# A minibinder against a short-chain oxidoreductase

A phenylalanine on one of the target's helices marked this binding site, offering its ring to a cluster of aromatic and aliphatic binder side chains. The target was an SDR family NAD(P)-dependent oxidoreductase from Alphaproteobacteria, possibly only one domain of it, and the binder was a 93-residue miniprotein. All structures and binding outcomes here were predictions, and none was checked by experiment.

Target sequence: MADRFKGKVVIVTGSASGIGEATARRFVAEGAKVVLVDRNKDTLEKVAKSLPADQVMACAVDVSESRAVDGMVTAVVDRFGRLDVIVNNAGVHAWGRPCFHH

Starting binder: PPPLSEEEVREMAERLLEAVEEVVEEEVERYEEEEGLDFGDAVEVGVRLIPSLDLFVVNVVALPGANPEEAFRLYEDLLSDEFVERVAERLSQ

Predicted complex (target, then binder):
């Protein structure tokens, strides 16, 4: 089911290795656009290069820093137009939709 | 319009968190009944407001005890339009 998450934008934290990397790869394989988040820039970029460039975005940030998270979400919405879910393998983050209700 | 006060943001976040938790709990219960799956104490939910985007961010943490296949089934539900509609319905009540 390569289209399961088509049209969805997902942030995966801790995605440079381990379970986070596997999770991110599965979202990509099933059609999602995935934002790869980890503190380790070099490892993160290697993962990103192994995936379709039009489906991924790498963000080397420390998710414990509130301003870094805000800046990251802004960049994600600028690049992909939306954000649907944050999958948190290393910290506390959540998902929502832009303009949920005015 | 003026920015929401800190108290208003907290109240909105609490209401959103409660709505999300209720819907997630319903989905977890449904999965356990229909699929015979056991998520255990593997899910934690939190909420963050990002005012510049008028966006509440909800996170789900899959703890090491969770089965990856089962976690993906939950992620699929959380990304569905039905989930968003159910959360919105709870907030309108």

That phenylalanine, target F27, met F72, Y75 and L79 of binder helix 2. Binder strand 2 ran beside target I86 and N88, while strand 1 and the following loop lay against the target helix bearing V73. Each variant was made from, and compared with, the parent sequence, meaning the best design up to that point.

## Helix 2 and the neighbouring strands

The first variant was F56Y+E69V+E76D. Binder F56 had no steady partner, but E69 formed a salt bridge with target R26, and E76 formed one with target R4 while resting against R4 and F5. The predicted effect was weaker binding. The variant could not be placed on the target with confidence. Removing one carboxylate and shortening another side chain may have disrupted both salt bridges, although the mutations were not tested separately.

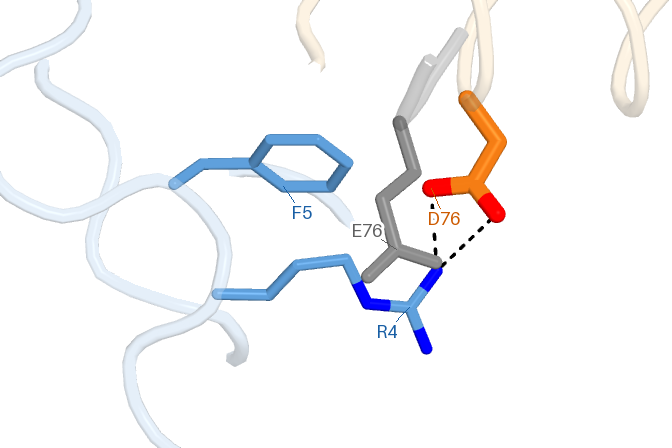
Binder E76D beside target R4 and F5, with the old side chain gray, the new one orange and target residues blue. Throughout, dashed lines are the polar contacts of just the one model drawn; the text follows the consensus of the predictions, so the two can differ.

In V60E+E69Y, binder V60 had shared a backbone hydrogen bond with target N88, and E69 had paired with target R26. The predicted interaction suffered, and again no reliable arrangement emerged. The loss of the acid facing R26 was one plausible cause, and a new charge in place of a hydrophobic strand residue was another.

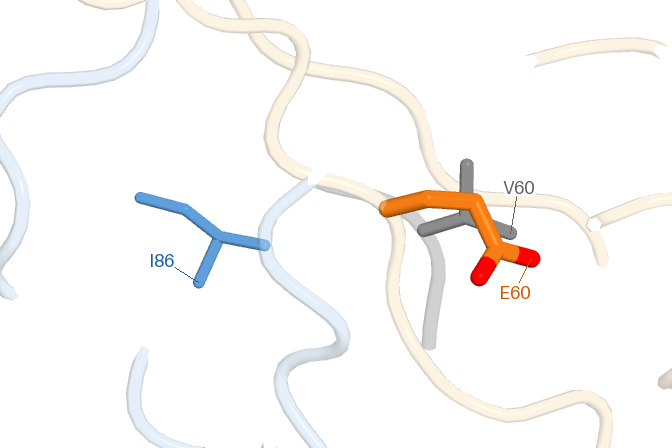
Binder V60E with target I86.

V61I lengthened a strand 2 residue that only grazed target N88 and G91. The computed affinity declined. The variant's position on the target was uncertain, and the contacts did not explain why so small an addition mattered.

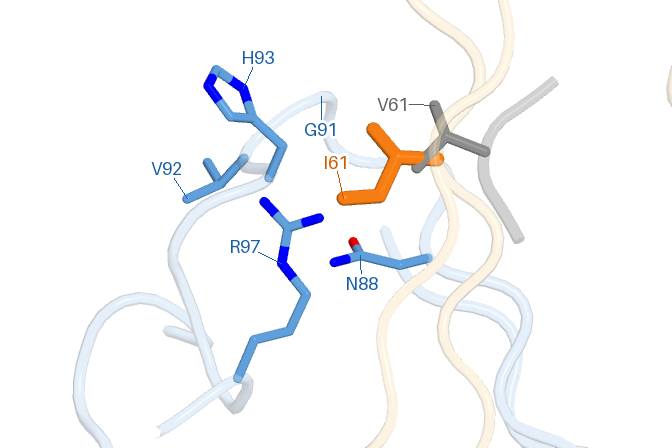
Binder V61I among target N88, G91, V92, H93 and R97.

L53Q+F72R changed a binder loop leucine lying on target V73 and V77, and a helix 2 phenylalanine nestled against target F5, R26 and F27. The model suggested that the pair hindered recognition, and it gave no dependable complex. Both mutations put polar groups against largely hydrophobic surfaces, and the arginine may also have been repelled by target R26. The starting design remained the parent sequence.

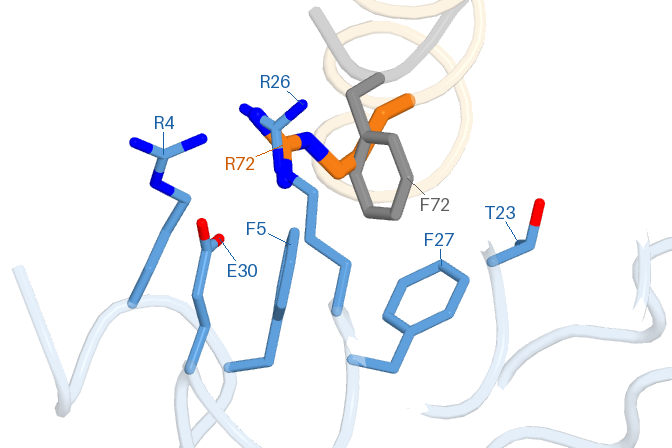
Binder F72R, laid onto the earlier design's pose, with target R4, F5, T23, R26, F27 and E30.

## Strand 2 beside target N88

A62V altered a strand 2 alanine that made only glancing contact with target N88. Of the parent sequence and the variant, the better predicted binder was the variant, so A62V was carried forward. The binder shifted on the target, and V62 formed a backbone hydrogen bond with N88. Valine favours an extended backbone, so it probably helped by holding the strand in a shape suited to pairing.

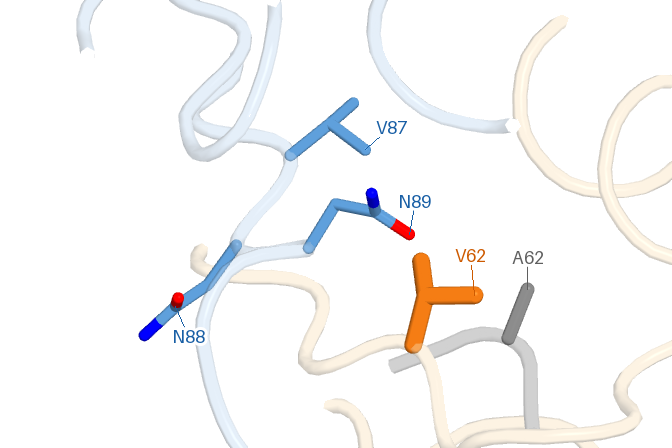
Binder A62V alongside target V87, N88 and N89.

N59E, on the same strand, replaced an asparagine that just reached target I86 and N88. This variant was predicted to bind more tightly and became the parent sequence. Binder E59 lay against both residues and hydrogen-bonded to N88, although binder R48 lost its salt bridge with target D70. The longer side chain seemed to supply both a carbon stem for packing and an acceptor within reach of N88.

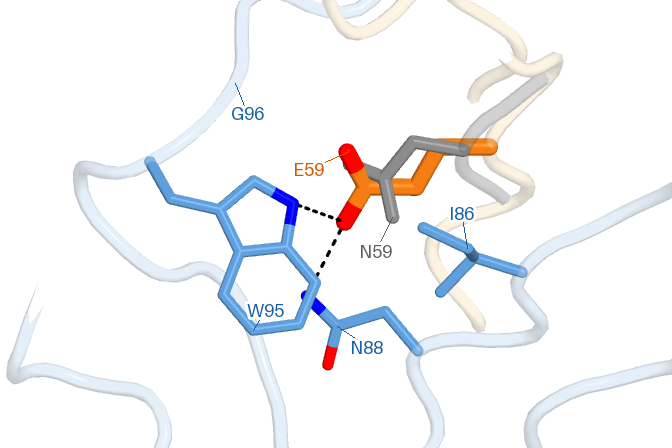
Binder N59E with target I86, N88, W95 and G96.

## Helices 1 and 3

E25R reversed the charge of a helix 1 residue that had no lasting contact with the target. The predicted effect was stronger binding, and the mutation was kept. Binder R25 found no partner either, but binder L53 regained a contact with target V77 that had lapsed along the way. Any benefit was presumably indirect, perhaps from easing repulsion within a glutamate-rich helix.

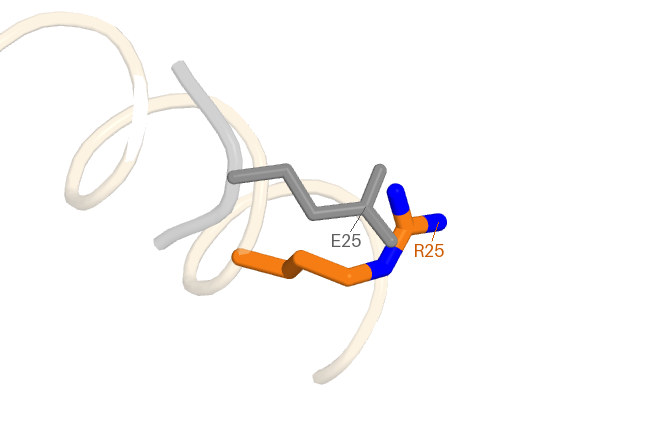
Binder E25R, with the old binder laid onto the new pose and no target residue close enough to draw.

L17F enlarged another helix 1 residue without a steady target partner. The modelled interaction was essentially unaffected, and the parent sequence kept its leucine. The new ring did settle against target F100, but this aromatic contact apparently brought no net gain.

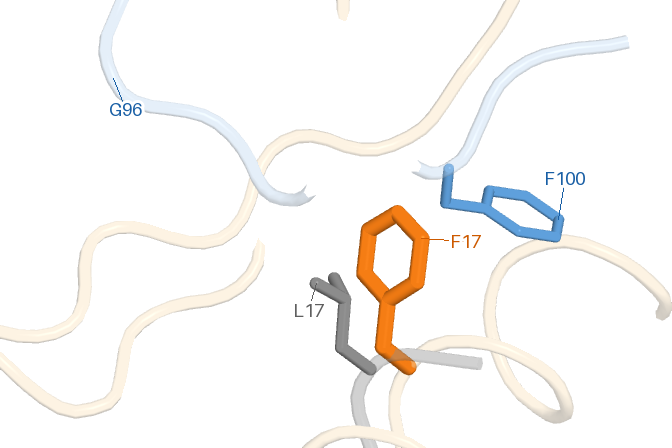
Binder L17F near target G96 and F100.

V84K+V87A replaced two valines of binder helix 3, neither in regular contact with the target. The predicted affinity improved, and both mutations were retained. Binder A87 stayed out of contact, binder K84 sat near the like charges of target K8 and R82, and binder E59 lost a contact with target W95. These contacts did not explain the gain, and neither mutation could be credited alone.

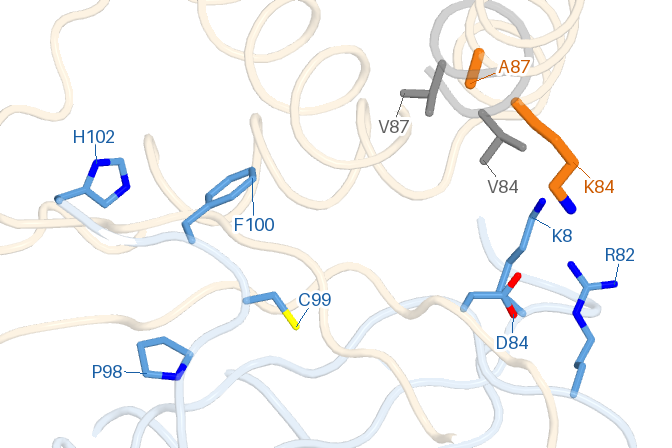
Binder V84K+V87A with target K8, R82, D84, P98, C99, F100 and H102.

## The binder strands and the target's C-terminal tail

V28K+L49Y+V61I touched helix 1 and both strands. Binder V28 and L49 had no steady target contacts, while V61 by now rested against target N88. The model suggested that the combination enhanced recognition, and it became the parent sequence. Binder K28 remained free of the target, Y49 brushed target R97, and I61 brushed target N88 and C99.

Elsewhere, target F100 left binder E21 and lay against binder V9, R10 and A13. Like-charge pairings also disappeared between binder E76 and target E30, and between binder K84 and target K8. A reseated tail and reduced repulsion may have accounted for the gain. Since V61I alone had fared worse earlier, either its effect depended on the surrounding sequence or its companions outweighed it.

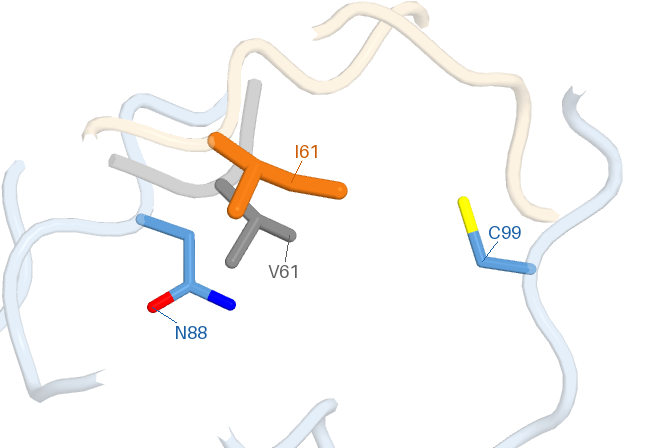
Binder V61I with target N88 and C99.

In L55S+I61Y+Y75W, binder L55 had skimmed target V73, I61 had lightly touched target N88 and C99, and Y75 had pressed against target F27 and V87. Of the two designs, the better predicted binder was the parent sequence, by a wide margin. Binder S55 made no steady contact, Y61 met target N88, V92 and P98, and W75 added target T23 to the partners of the old tyrosine. However, packing was lost between binder V9 and target F100, binder R48 and target C99, and binder L53 and target V73. The bulkier rings may have displaced neighbouring parts of the interface, or serine may have loosened the strand.

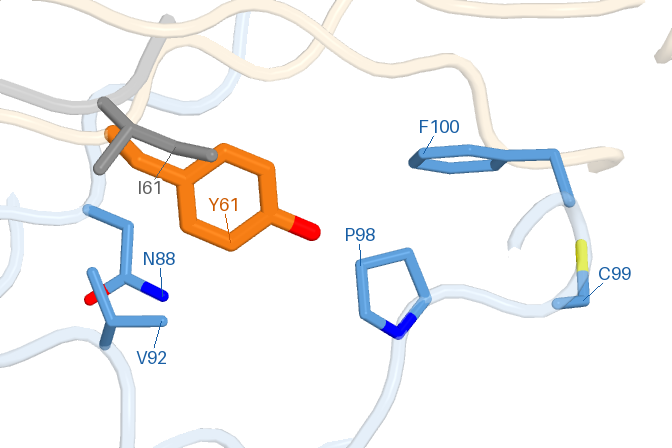
Binder I61Y among target N88, V92, P98, C99 and F100.

V58M changed a strand 2 valine whose backbone was hydrogen-bonded to that of target I86. The variant was predicted to bind less tightly than the parent sequence and was set aside. Binder M58 kept the bond and reached target V85, while binder S52 gained a hydrogen bond to target D70. The contacts did not account for the decline, though methionine's weaker preference for strands might have contributed.

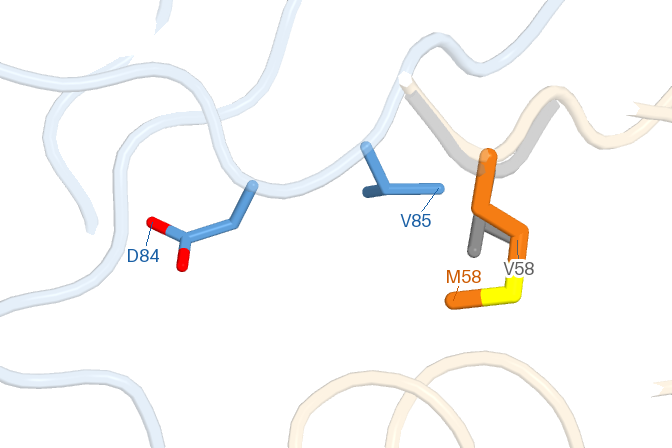
Binder V58M beside target D84 and V85.

## The target's V73 helix and the wider scaffold

I50V trimmed a strand 1 side chain that sat on target V73. Binding was predicted to become neither stronger nor weaker, so isoleucine stayed. Valine still reached V73, suggesting that either branched side chain could cover this patch.

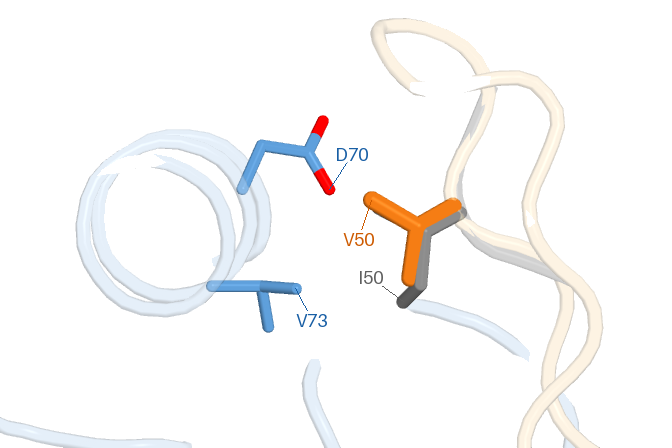
Binder I50V with target D70 and V73.

R25E restored the original glutamate in helix 1, where the arginine had no steady target contact. The predicted interaction suffered, and R25 was retained. The glutamate also stayed clear of the target, but binder F72 lost its packing against target T23, as did binder L79 against target K8, while binder S52 gained a hydrogen bond to target D70. Arginine had now been preferred in two backgrounds, which strengthened the case for an indirect effect of charge.

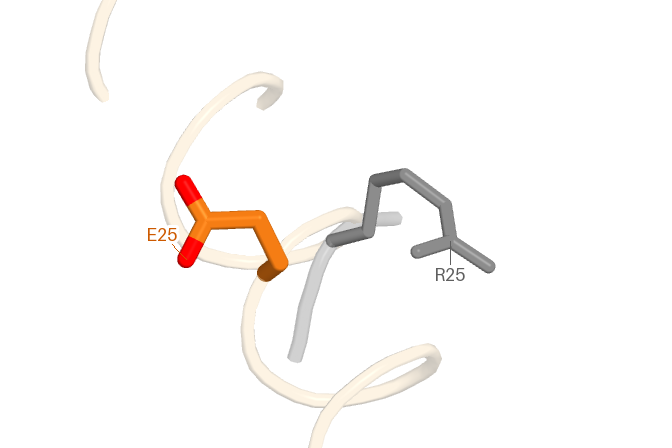
Binder R25E, with no target residue near enough to show.

V58M+A71M combined a mutation at the strand position paired with target I86 and one at a helix 2 alanine without a target partner. The computed affinity held steady, and the parent sequence was unchanged. Binder M58 again kept its backbone bond and touched target V85, M71 made no steady contact, and L79 lost contact with target V10. Because V58M alone had been unfavourable, A71M appeared to compensate, possibly through packing within the binder.

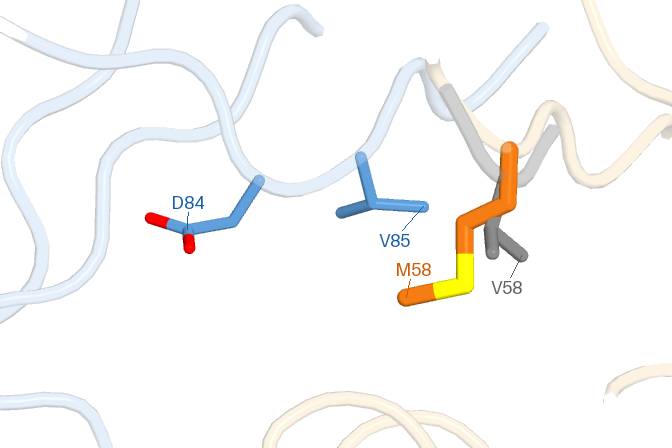
Binder V58M with target D84 and V85.

E11R+S52A changed a helix 1 glutamate with no steady target contact and a loop serine at the fringe of target D70 and T74. The model suggested no appreciable effect on recognition, and neither mutation was adopted. Binder A52 rested against D70, while R11 found no partner. Unless the two effects cancelled, exchanging glutamate for arginine was not useful everywhere on helix 1.

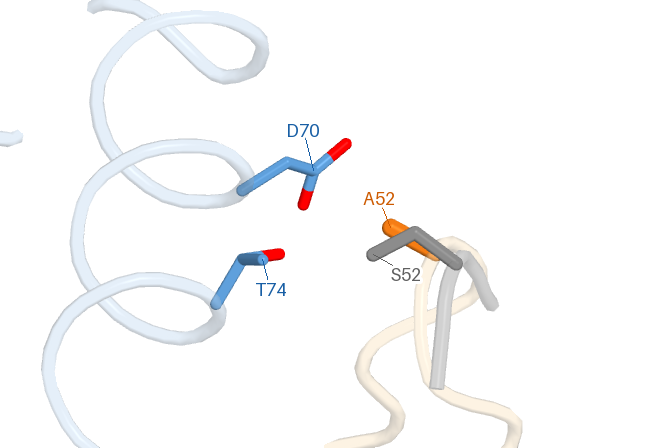
Binder S52A beside target D70 and T74.

## The interface as a whole

The best design was the starting sequence with E25R+V28K+L49Y+N59E+V61I+A62V+V84K+V87A. It was predicted to bind far better than the start, and its interface was modelled with confidence.

Final binder: PPPLSEEEVREMAERLLEAVEEVVREEKERYEEEEGLDFGDAVEVGVRYIPSLDLFVVEVIVLPGANPEEAFRLYEDLLSDEFKERAAERLSQ

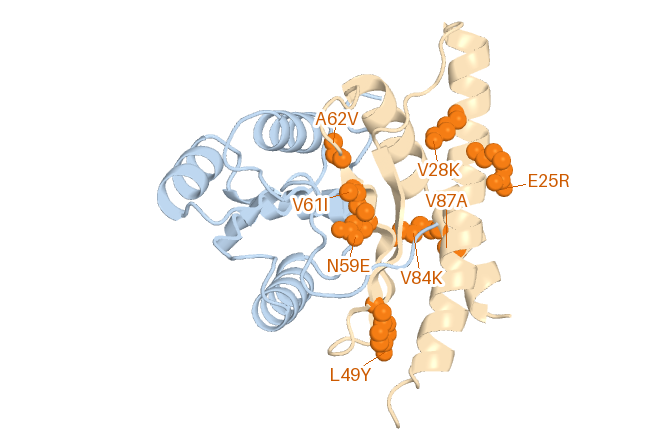
The final complex, with the target pale blue, the binder pale orange and side chains that differ from the start as orange spheres.

The predictions favoured a binder that paired with the target's strand, using the backbone of binder V58, V60 and V62 to bond with target I86 and N88. Valine suited these positions, and glutamate at binder position 59 added reach toward N88.

On binder helix 2, the favoured arrangement placed aromatic F72 and Y75 and aliphatic L79 over the patch around target F27. Acidic binder residues E69, E76 and D81 bordered it, meeting target R26, R4 and K8 respectively. Target V73 and V77 were covered by aliphatic side chains, with isoleucine or valine at binder position 50 and leucine at 53. The target's tail was held by binder V9, R10 and A13 around F100, by L17 and E21 at the terminal histidines, and by V47 and R48 on strand 1. Away from direct contact, arginine was preferred to glutamate at binder position 25.

The predictions went against variants that made the hydrophobic contacts polar, disturbed the helix 2 salt bridges, or combined larger rings at binder positions 61 and 75 with serine at 55, although each warning came from mutations made together. An added contact did not by itself ensure better predicted binding.